Student: How can a small helical binder cover exposed hydrophobic side chains while also accommodating the charged ones around them? That is the problem at this site on a DED domain-containing protein from Bdelloidea.

The target is: MTRSDFKLRTLLLEIDRHLTNVDRQRLCFLIGCEDVPRRLLDIIAKDGSAPMTDIWEALFDRRKITINNVNYLIERLGKIERLDLAELLKNYCPLPFSLSATPSTETRSQTTQRTTMSELFNYHDP

The starting minibinder, of 83 residues, is: SFSMFVPKILKLMDQVDAAPSPIAFLEQIARTMEREIRRVKRQLRRAEADPKKDKDRIKSLKDTIRNVRLMLKEVRMMIADLQ

Folding the sequences together gives this model.
Amino acid sequence: MTRSDFKLRTLLLEIDRHLTNVDRQRLCFLIGCEDVPRRLLDIIAKDGSAPMTDIWEALFDRRKITINNVNYLIERLGKIERLDLAELLKNYCPLPFSLSATPSTETRSQTTQRTTMSELFNYHDP
Amino acid sequence: SFSMFVPKILKLMDQVDAAPSPIAFLEQIARTMEREIRRVKRQLRRAEADPKKDKDRIKSLKDTIRNVRLMLKEVRMMIADLQ
């Protein structure tokens, strides 16, 4: 297990924790059964509180996401209007641009909610 | 809002290669995760004892414990791979 693999998998766990039940169902609808086995999608459709972990692994297995390219998820998180979560994945990539964006434009646009060092060290125990 | 625990772990993980002993530093990261699991377990016990059974909070705390355990497993595998 590499550090990049750990970082991405940890971010996916954090993203799942912040998805609402409706977000998970919307995201699974956009993923569809051509990309992920239907039985995994059906679990979320019937219970939006179920974890996305198996769906993340199916996306890795089918190479829809890799440690070098998470644009598949960034786009779909944007479509369900979770730009905050899409930004977490954009900030994961060491290079801001993905190879998948060949015909248009260099969009290094910053939706500017970057975590700072002081935020990393300032969590609170409620 | 986002928990600050995950960004903390990711920042520490970025520092492993610069540490004098990467194994000892990874062990420190693992102990930080073990402390977080204990902290969240205390919150879970308090939430379960509360007469107002907030089922959404109880589930969120259980999900957090599950996630940190998965992260801890990965860190333990990294330590084993270096030995």
């Amino acid at each position: 297990m590499t550090r990049s693999d750990f970082k991405l998998r940890t971010l996916l766990l954090e993203i799942d924790r912040h998805l609402t039940n409706v977000d998970r169902q919307r995201l699974c609808f956009l993923i569809g059964c051509e990309d992920v086995p239907r039985r995994l999608l059906d679990i979320i459709a019937k219970d939006g509180s179920a974890p996305m972990t198996d769906i993340w692994e199916a996306l890795f297995d089918r190479r829809k996401i890799t440690i070098n390219n998470v644009n598949y998820l960034i786009e779909r998180l944007g479509k369900i209007e979770r730009l905050d979560l899409a930004e977490l994945l954009k900030n994961y990539c060491p290079l801001p641009f993905s190879l998948s964006a060949t015909p248009s434009t260099e969009t290094r646009s910053q939706t500017t909610q970057r975590t700072t060092m002081s935020e990393l060290f300032n969590y609170h125990d409620p | 809002s986002f928990s600050m625990f995950v960004p903390k772990i990711l920042k520490l993980m970025d520092q492993v290669d610069a540490a004098p002993s990467p194994i000892a530093f990874l062990e420190q990261i693992a102990r930080t995760m073990e402390r977080e699991i204990r902290r969240v377990k205390r919150q879970l016990r308090r939430a379960e004892a509360d007469p107002k059974k907030d089922k959404d909070r109880i589930k969120s705390l259980k999900d957090t414990i599950r996630n940190v355990r998965l992260m801890l497993k990965e860190v333990r595998m990294m330590i084993a791979d270096l030995q």

Tutor: Binder helices 1 and 3 surround target F6 and reach along to target L13, while binder D14 and D17 form salt bridges with target K7 and R3. All structures and effects here come from computation, not experiment.

Student: With the starting design as the reference, take D81W. Binder D81, on helix 3, only grazes target M1. Does the substitution bring about stronger binding?

Tutor: No, predicted binding weakens greatly, and no reliable arrangement of the complex emerges. So marginal a contact doesn't explain so large a loss.

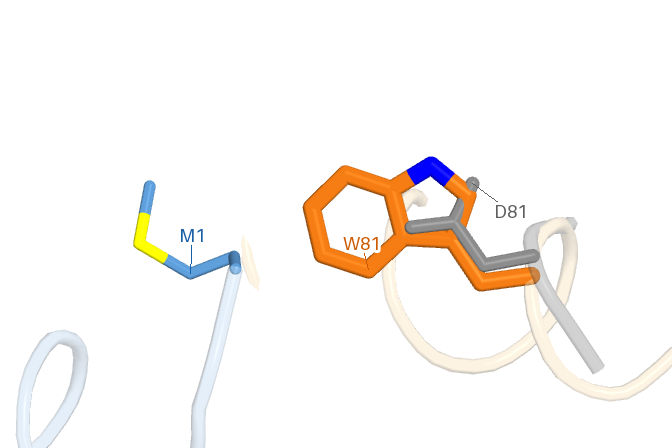
D81W is overlaid on the reference pose near target M1, with the old side chain gray, the new one orange and the target blue. Here and below, any dashes link polar atoms that lie close in one sampled model; the discussion ignores those that don't recur across predictions.

Student: Binder N67, on helix 3, rests against target L13. Would N67H leave it binding any differently?

Tutor: Yes, far more weakly in the prediction, with no dependable placement. Perhaps the bulkier ring fits poorly beside target L13.

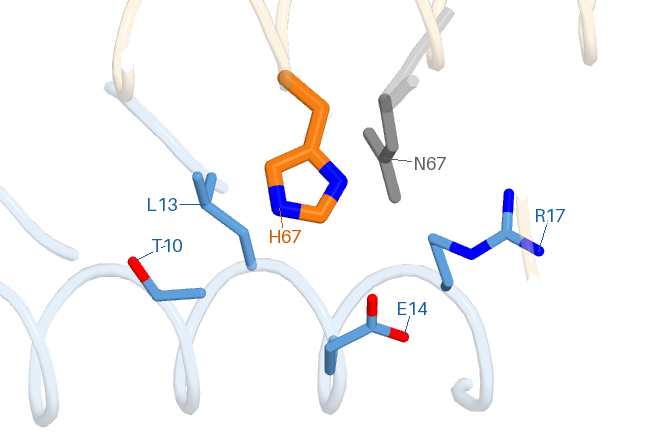
N67H is shown with target T10, L13, E14 and R17.

Student: Tell me if N67D, at that same spot against target L13, compromises binding.

Tutor: It doesn't; it greatly strengthens predicted binding, and this design becomes the reference. D67 keeps the contact with target L13 and adds a salt bridge to target R17. The binder shifts, gaining hydrogen bonds from its S3 to target H18 and its S60 to target R17. Aspartate probably works because it supplies a complementary charge at nearly the size of asparagine.

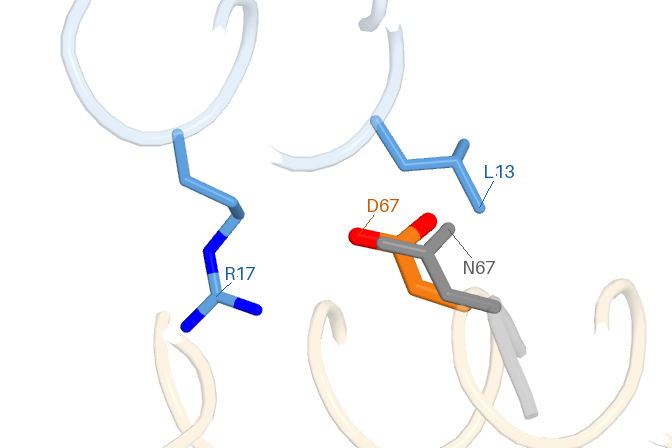
N67D is shown with target L13 and R17.

Student: Next is L12W+F25W+I29E+S60E. Binder L12 on helix 1 and F25 and I29 on helix 2 share the target patch of M117, L120 and F121, while binder S60 hydrogen-bonds to target R17. Does this bind more strongly?

Tutor: No, modelled binding falls sharply, and the binder's position becomes uncertain. Extra bulk and a charge may disrupt that hydrophobic patch, but no substitution can be blamed individually.

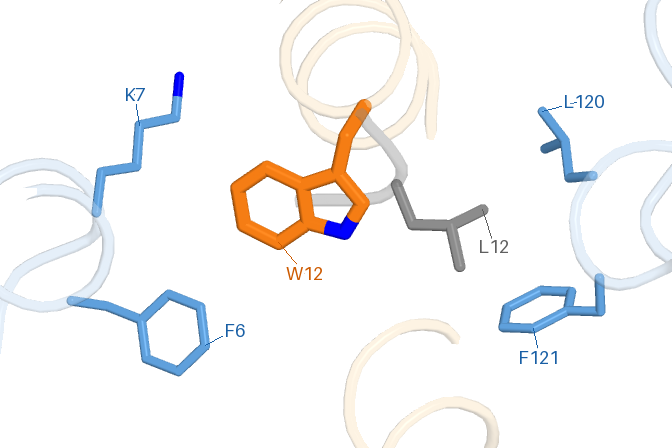
L12W is overlaid on the reference pose with target F6, K7, L120 and F121.

Student: On helix 1, binder S3 hydrogen-bonds to target E14 and H18, and binder K8 lies against target Y123. On helix 3, K59 bonds to the backbone of target S49, and T64 to target R17. Would S3H+K8F+K59N+T64D bind any differently?

Tutor: Yes, much more weakly by prediction, without a convincing complex. Several polar contacts are disturbed together, which may be the cause.

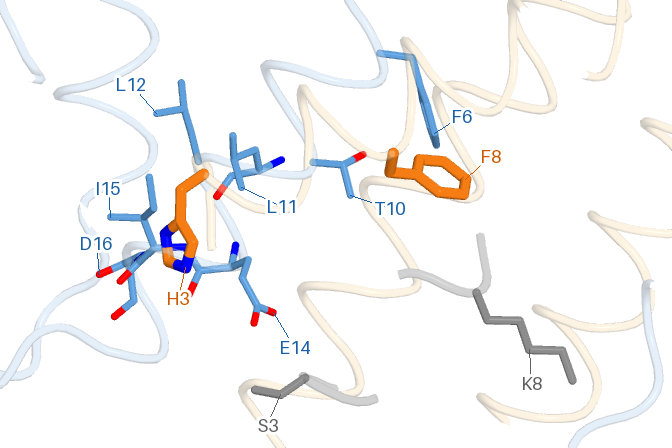
K8F and S3H are overlaid on the reference pose with target F6, T10, L11, L12, E14, I15 and D16.

Student: Binder D63, on helix 3, leans on target R17. Tell me if D63P compromises binding.

Tutor: Yes, predicted binding is compromised. Proline hardly reaches target R17, and hydrogen bonds from binder K59 to target S49 and binder S60 to target R17 are lost, although binder E74 now meets target R9. Proline lacks a backbone amide hydrogen, so it probably distorts the helix.

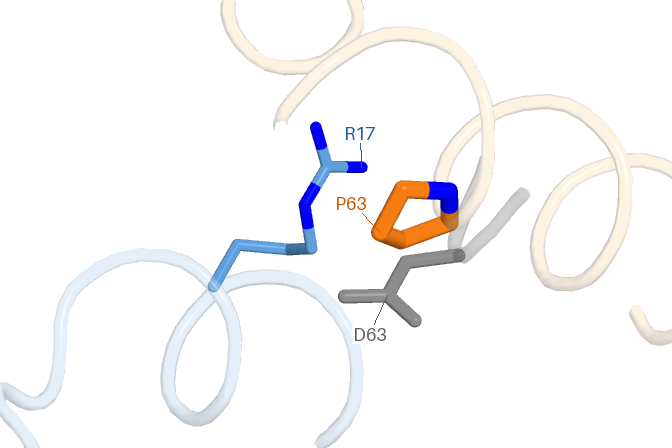
D63P is shown with target R17.

Student: Does K8H alone, changing the lysine against target Y123, bring about stronger binding than the reference's?

Tutor: No, computed binding weakens severely, leaving no trustworthy pose. Both designs with a ring here fare badly, so lysine's flexibility or charge may matter, though its contact hardly accounts for the size of the effect.

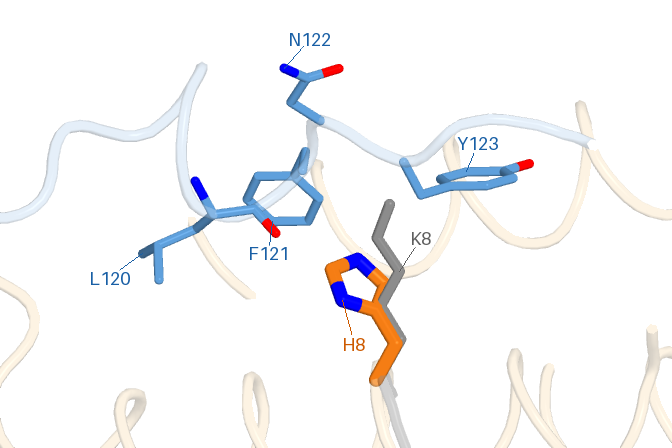
K8H is overlaid on the reference pose with target L120, F121, N122 and Y123.

Student: Binder V75, on helix 3, touches target F6. Would V75F change the binding?

Tutor: Yes, it is predicted to bind more strongly, so V75F joins N67D in the reference. F75 still meets target F6, and its ring plausibly fills the space better. Binder E74 trades target F6 for a salt bridge with target R9, though close to the like-charged target E57. Binder L10 also loses target F6, and binder K59 its bond to target S49.

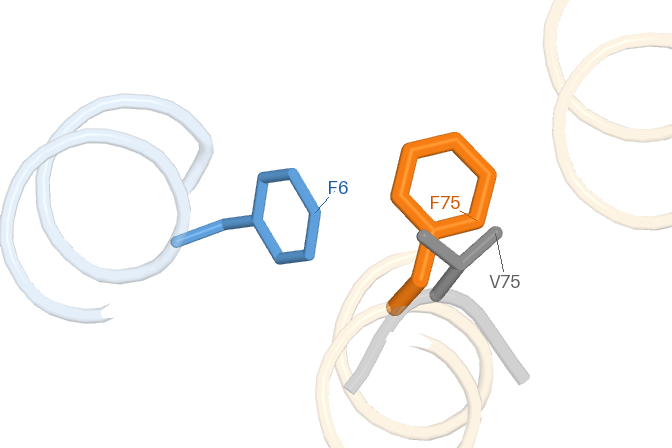
V75F is shown with target F6.

Student: So binder E74 now touches target M1 and R9, with target E57 nearby. Tell me if E74W compromises binding.

Tutor: No, predicted binding is intact, at about the same level, and the reference stays. W74 spreads over target M1, F6, R9 and L13. Broader packing and relief from repulsion may offset the lost salt bridge.

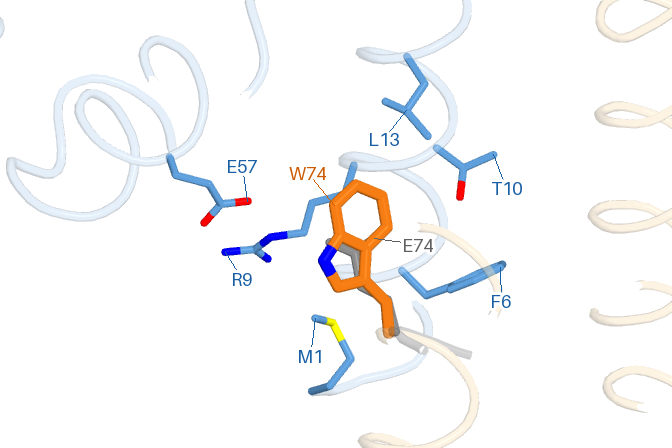
E74W is shown with target M1, F6, R9, T10, L13 and E57.

Student: Consider V6T+Q28A+R35H+D67I. Binder V6, on helix 1, touches target T10 and E14. On helix 2, Q28 touches target F121 and R35 has no consistent partner. Binder D67 meets target L13 and R17. Does stronger binding result?

Tutor: No, expected binding drops steeply, and the complex is poorly defined. Losing the salt bridge to target R17 is a likely contributor, given N67D, but this design doesn't isolate it.

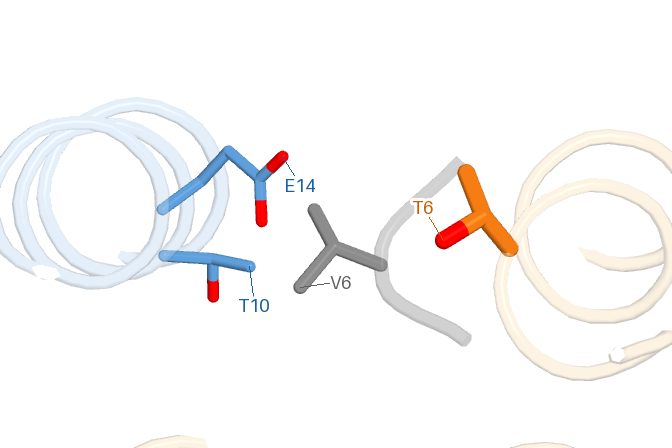
V6T is overlaid on the reference pose with target T10 and E14.

Student: Binder D81 now hydrogen-bonds to the backbone of target M1. Would D81E bind any differently?

Tutor: No, essentially no differently in the prediction, so it isn't adopted. E81 makes the same bond, suggesting that either length of acid can reach.

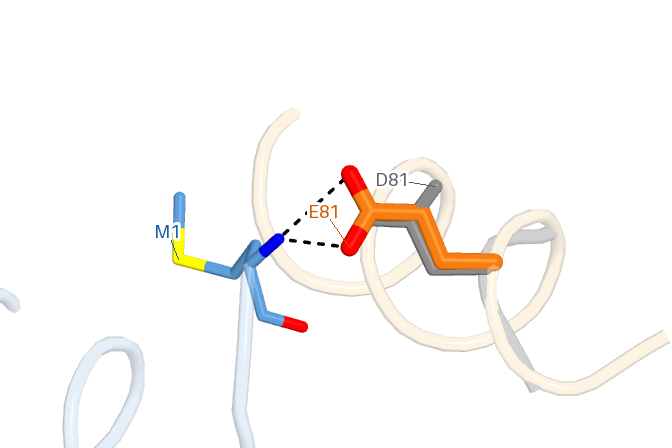
D81E is shown near target M1, with the reference binder overlaid on the new pose.

Student: Binder T64 hydrogen-bonds to target R17. Tell me if T64S compromises binding.

Tutor: No, modelled binding holds level, and the reference keeps T64. Serine preserves the bond, so the hydroxyl appears to matter more than threonine's methyl group.

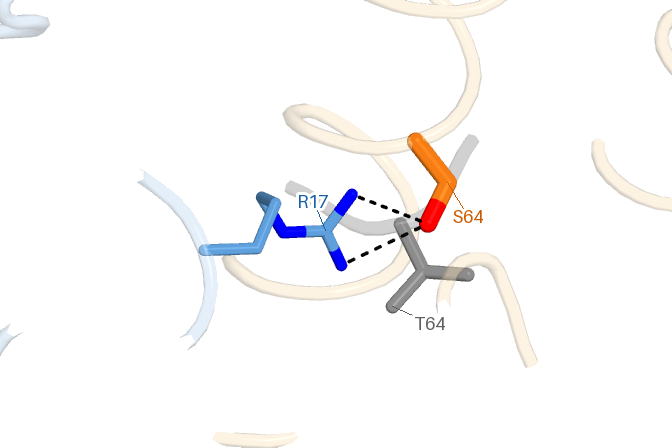
T64S is shown with target R17.

Student: Binder S60, a turn earlier on helix 3, also hydrogen-bonds to target R17. Does S60D strengthen binding?

Tutor: No; predicted binding matches the reference, which stands. D60 makes a salt bridge and a backbone hydrogen bond with target R17, and binder L10 gains contact with target Y92. With binder D67 already pairing with that arginine, another acid may add little.

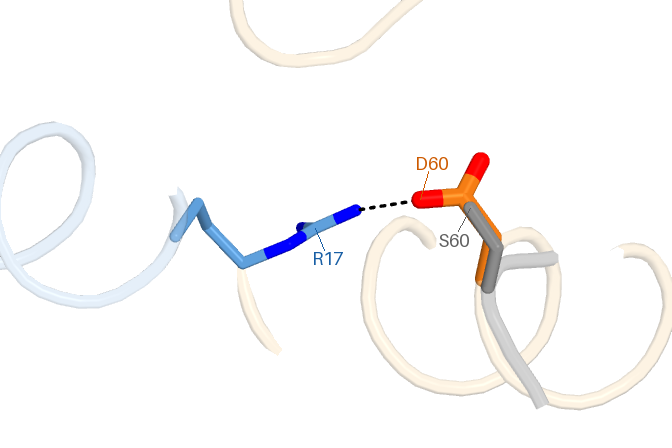
S60D is shown with target R17.

Student: Binder P7, on helix 1, has no lasting target contact in the reference. Binder S60 bonds to target R17, E74 meets target M1 and R9, and D81 bonds to target M1. Would P7R+S60D+E74W+D81E bind any differently?

Tutor: Yes, more strongly by prediction, and all four enter the reference. Binder R7 forms a salt bridge with target E14, while D60, W74 and E81 repeat the contacts they make singly. Binder S3 also settles against target E14, and binder R42 pairs with target D125.

Since the other three are neutral alone, P7R is a tempting explanation: it adds a charge pair and removes a proline from a helix. But it is never tested by itself, and the substitutions may act together.

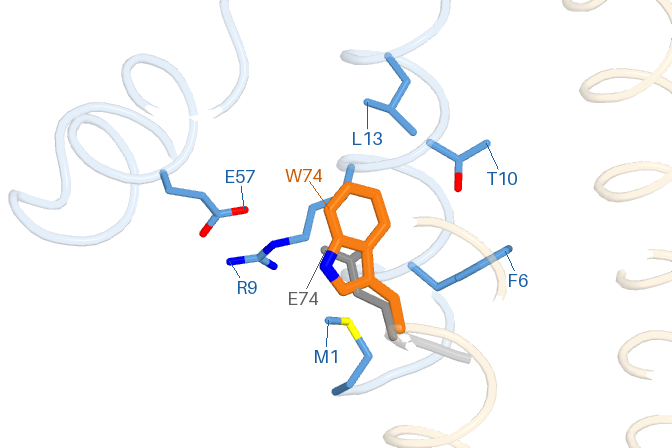
E74W is shown with target M1, F6, R9, T10, L13 and E57.

Student: Binder Q15, on helix 1, touches target L120, and R39, on helix 2, touches target D125. On helix 3, M71 covers target F6 and T10, and M78 covers target M1, T2 and R3. Tell me if Q15M+R39Y+M71P+M78F compromises binding.

Tutor: Yes, predicted binding is badly compromised, with no credible placement. A proline within the helix facing target F6 is my main suspect, though the others could contribute.

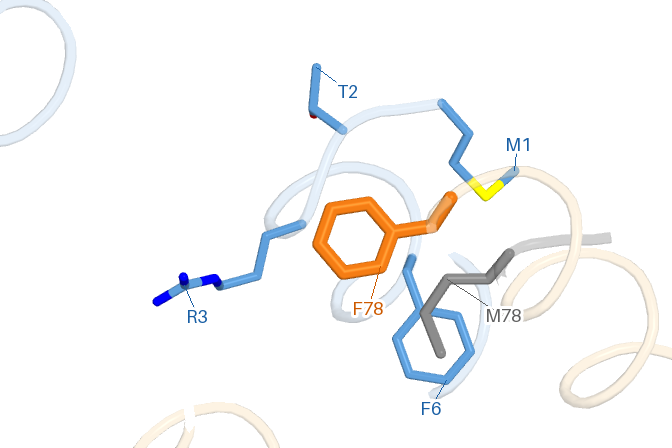
M78F is shown with target M1, T2, R3 and F6.

Student: On helix 1, binder F2 lies across target L13, E14 and R17, and D14 pairs with target K7. Binder F25 covers target M117, L120 and F121, and binder D63 touches target R17. Does F2I+D14S+F25K+D63H bring about stronger binding?

Tutor: No, computed binding weakens. I2 retains only target R17, S14 and K25 have no regular partners, and binder L12 loses target L120 and F121. H63 touches target R17 and P51, and hydrogen bonds form to target S49 and T53, but these apparently can't repay the lost packing and salt bridge. The separate effects remain unknown.

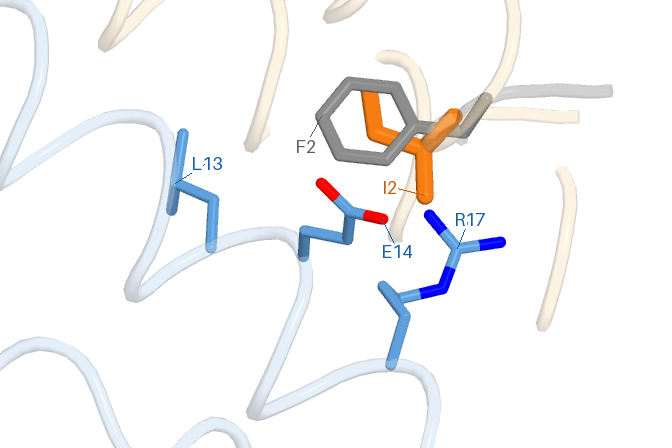
F2I is shown with target L13, E14 and R17.

Student: Binder L12 touches target L120 and F121, D60 pairs with target R17, R66 on helix 3 touches target P51, and M71 covers target F6 and T10. Would L12V+D60W+R66Y+M71V bind any differently?

Tutor: Yes, far more weakly in the prediction, and the binder shifts. V12 keeps only target L120, and V71 only target F6. W60 lies against target Y123 and H124 instead of R17, while Y66 keeps target P51 and bonds to target T53. Binder F25 loses target L120 and F121, though other contacts form nearby. Shorter hydrophobic side chains and the lost charge pair may together unseat the binder.

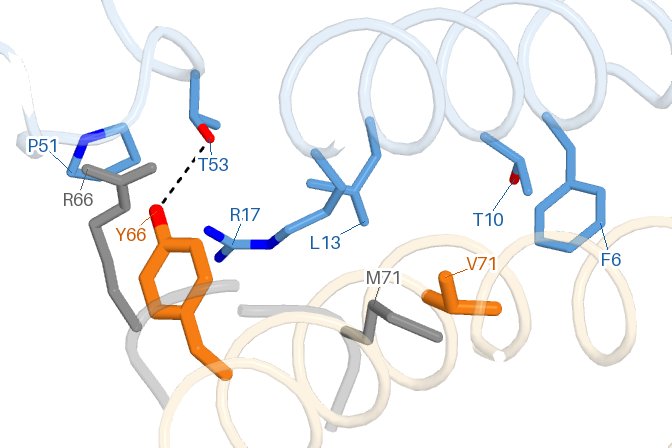
M71V and R66Y are shown with target F6, T10, L13, R17, P51 and T53.

Student: Which design is best overall?

Tutor: The one carrying P7R+S60D+N67D+E74W+V75F+D81E. It is predicted to bind far better than the start, with a confidently modelled interface.

Its sequence is: SFSMFVRKILKLMDQVDAAPSPIAFLEQIARTMEREIRRVKRQLRRAEADPKKDKDRIKDLKDTIRDVRLMLKWFRMMIAELQ

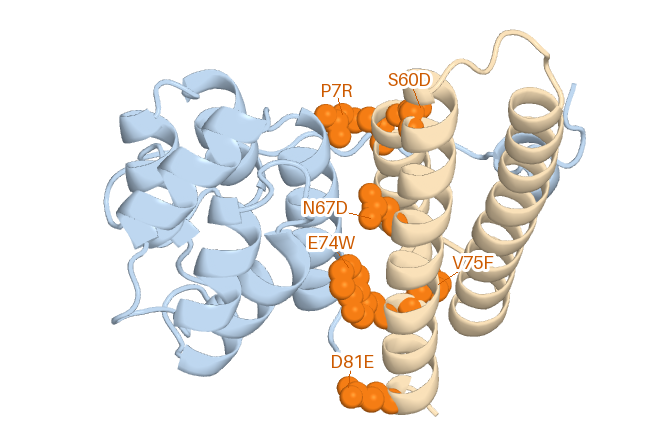
The final complex shows the target in pale blue and the binder in pale orange, with side chains that differ from the start as orange spheres.

Student: What does this target want from a binder?

Tutor: The predictions favor a hydrophobic center bordered by complementary charges. Binder I9, M13, M33, M71, W74 and F75 enclose target F6, with phenylalanine preferred over valine at 75. Binder F2 and L70 cover target L13, and binder L12, F25 and I29 supply nonpolar surface for the patch around target F121.

At the border, the clearest preference is for aspartate at binder position 67, facing target R17, accompanied by a hydroxyl at 64 and serine or aspartate at 60. The favored design also sets acids at 14 and 17 against target K7 and R3, and arginines at 7 and 42 against target E14 and D125. Either acid serves at 81.

The predictions disfavor proline at binder position 63, histidine at 8 or 67, and tryptophan at 81. Less certainly, because the evidence comes from combined substitutions, they argue against proline at 71 and against shrinking, enlarging or charging the side chains that cover target L120 and F121.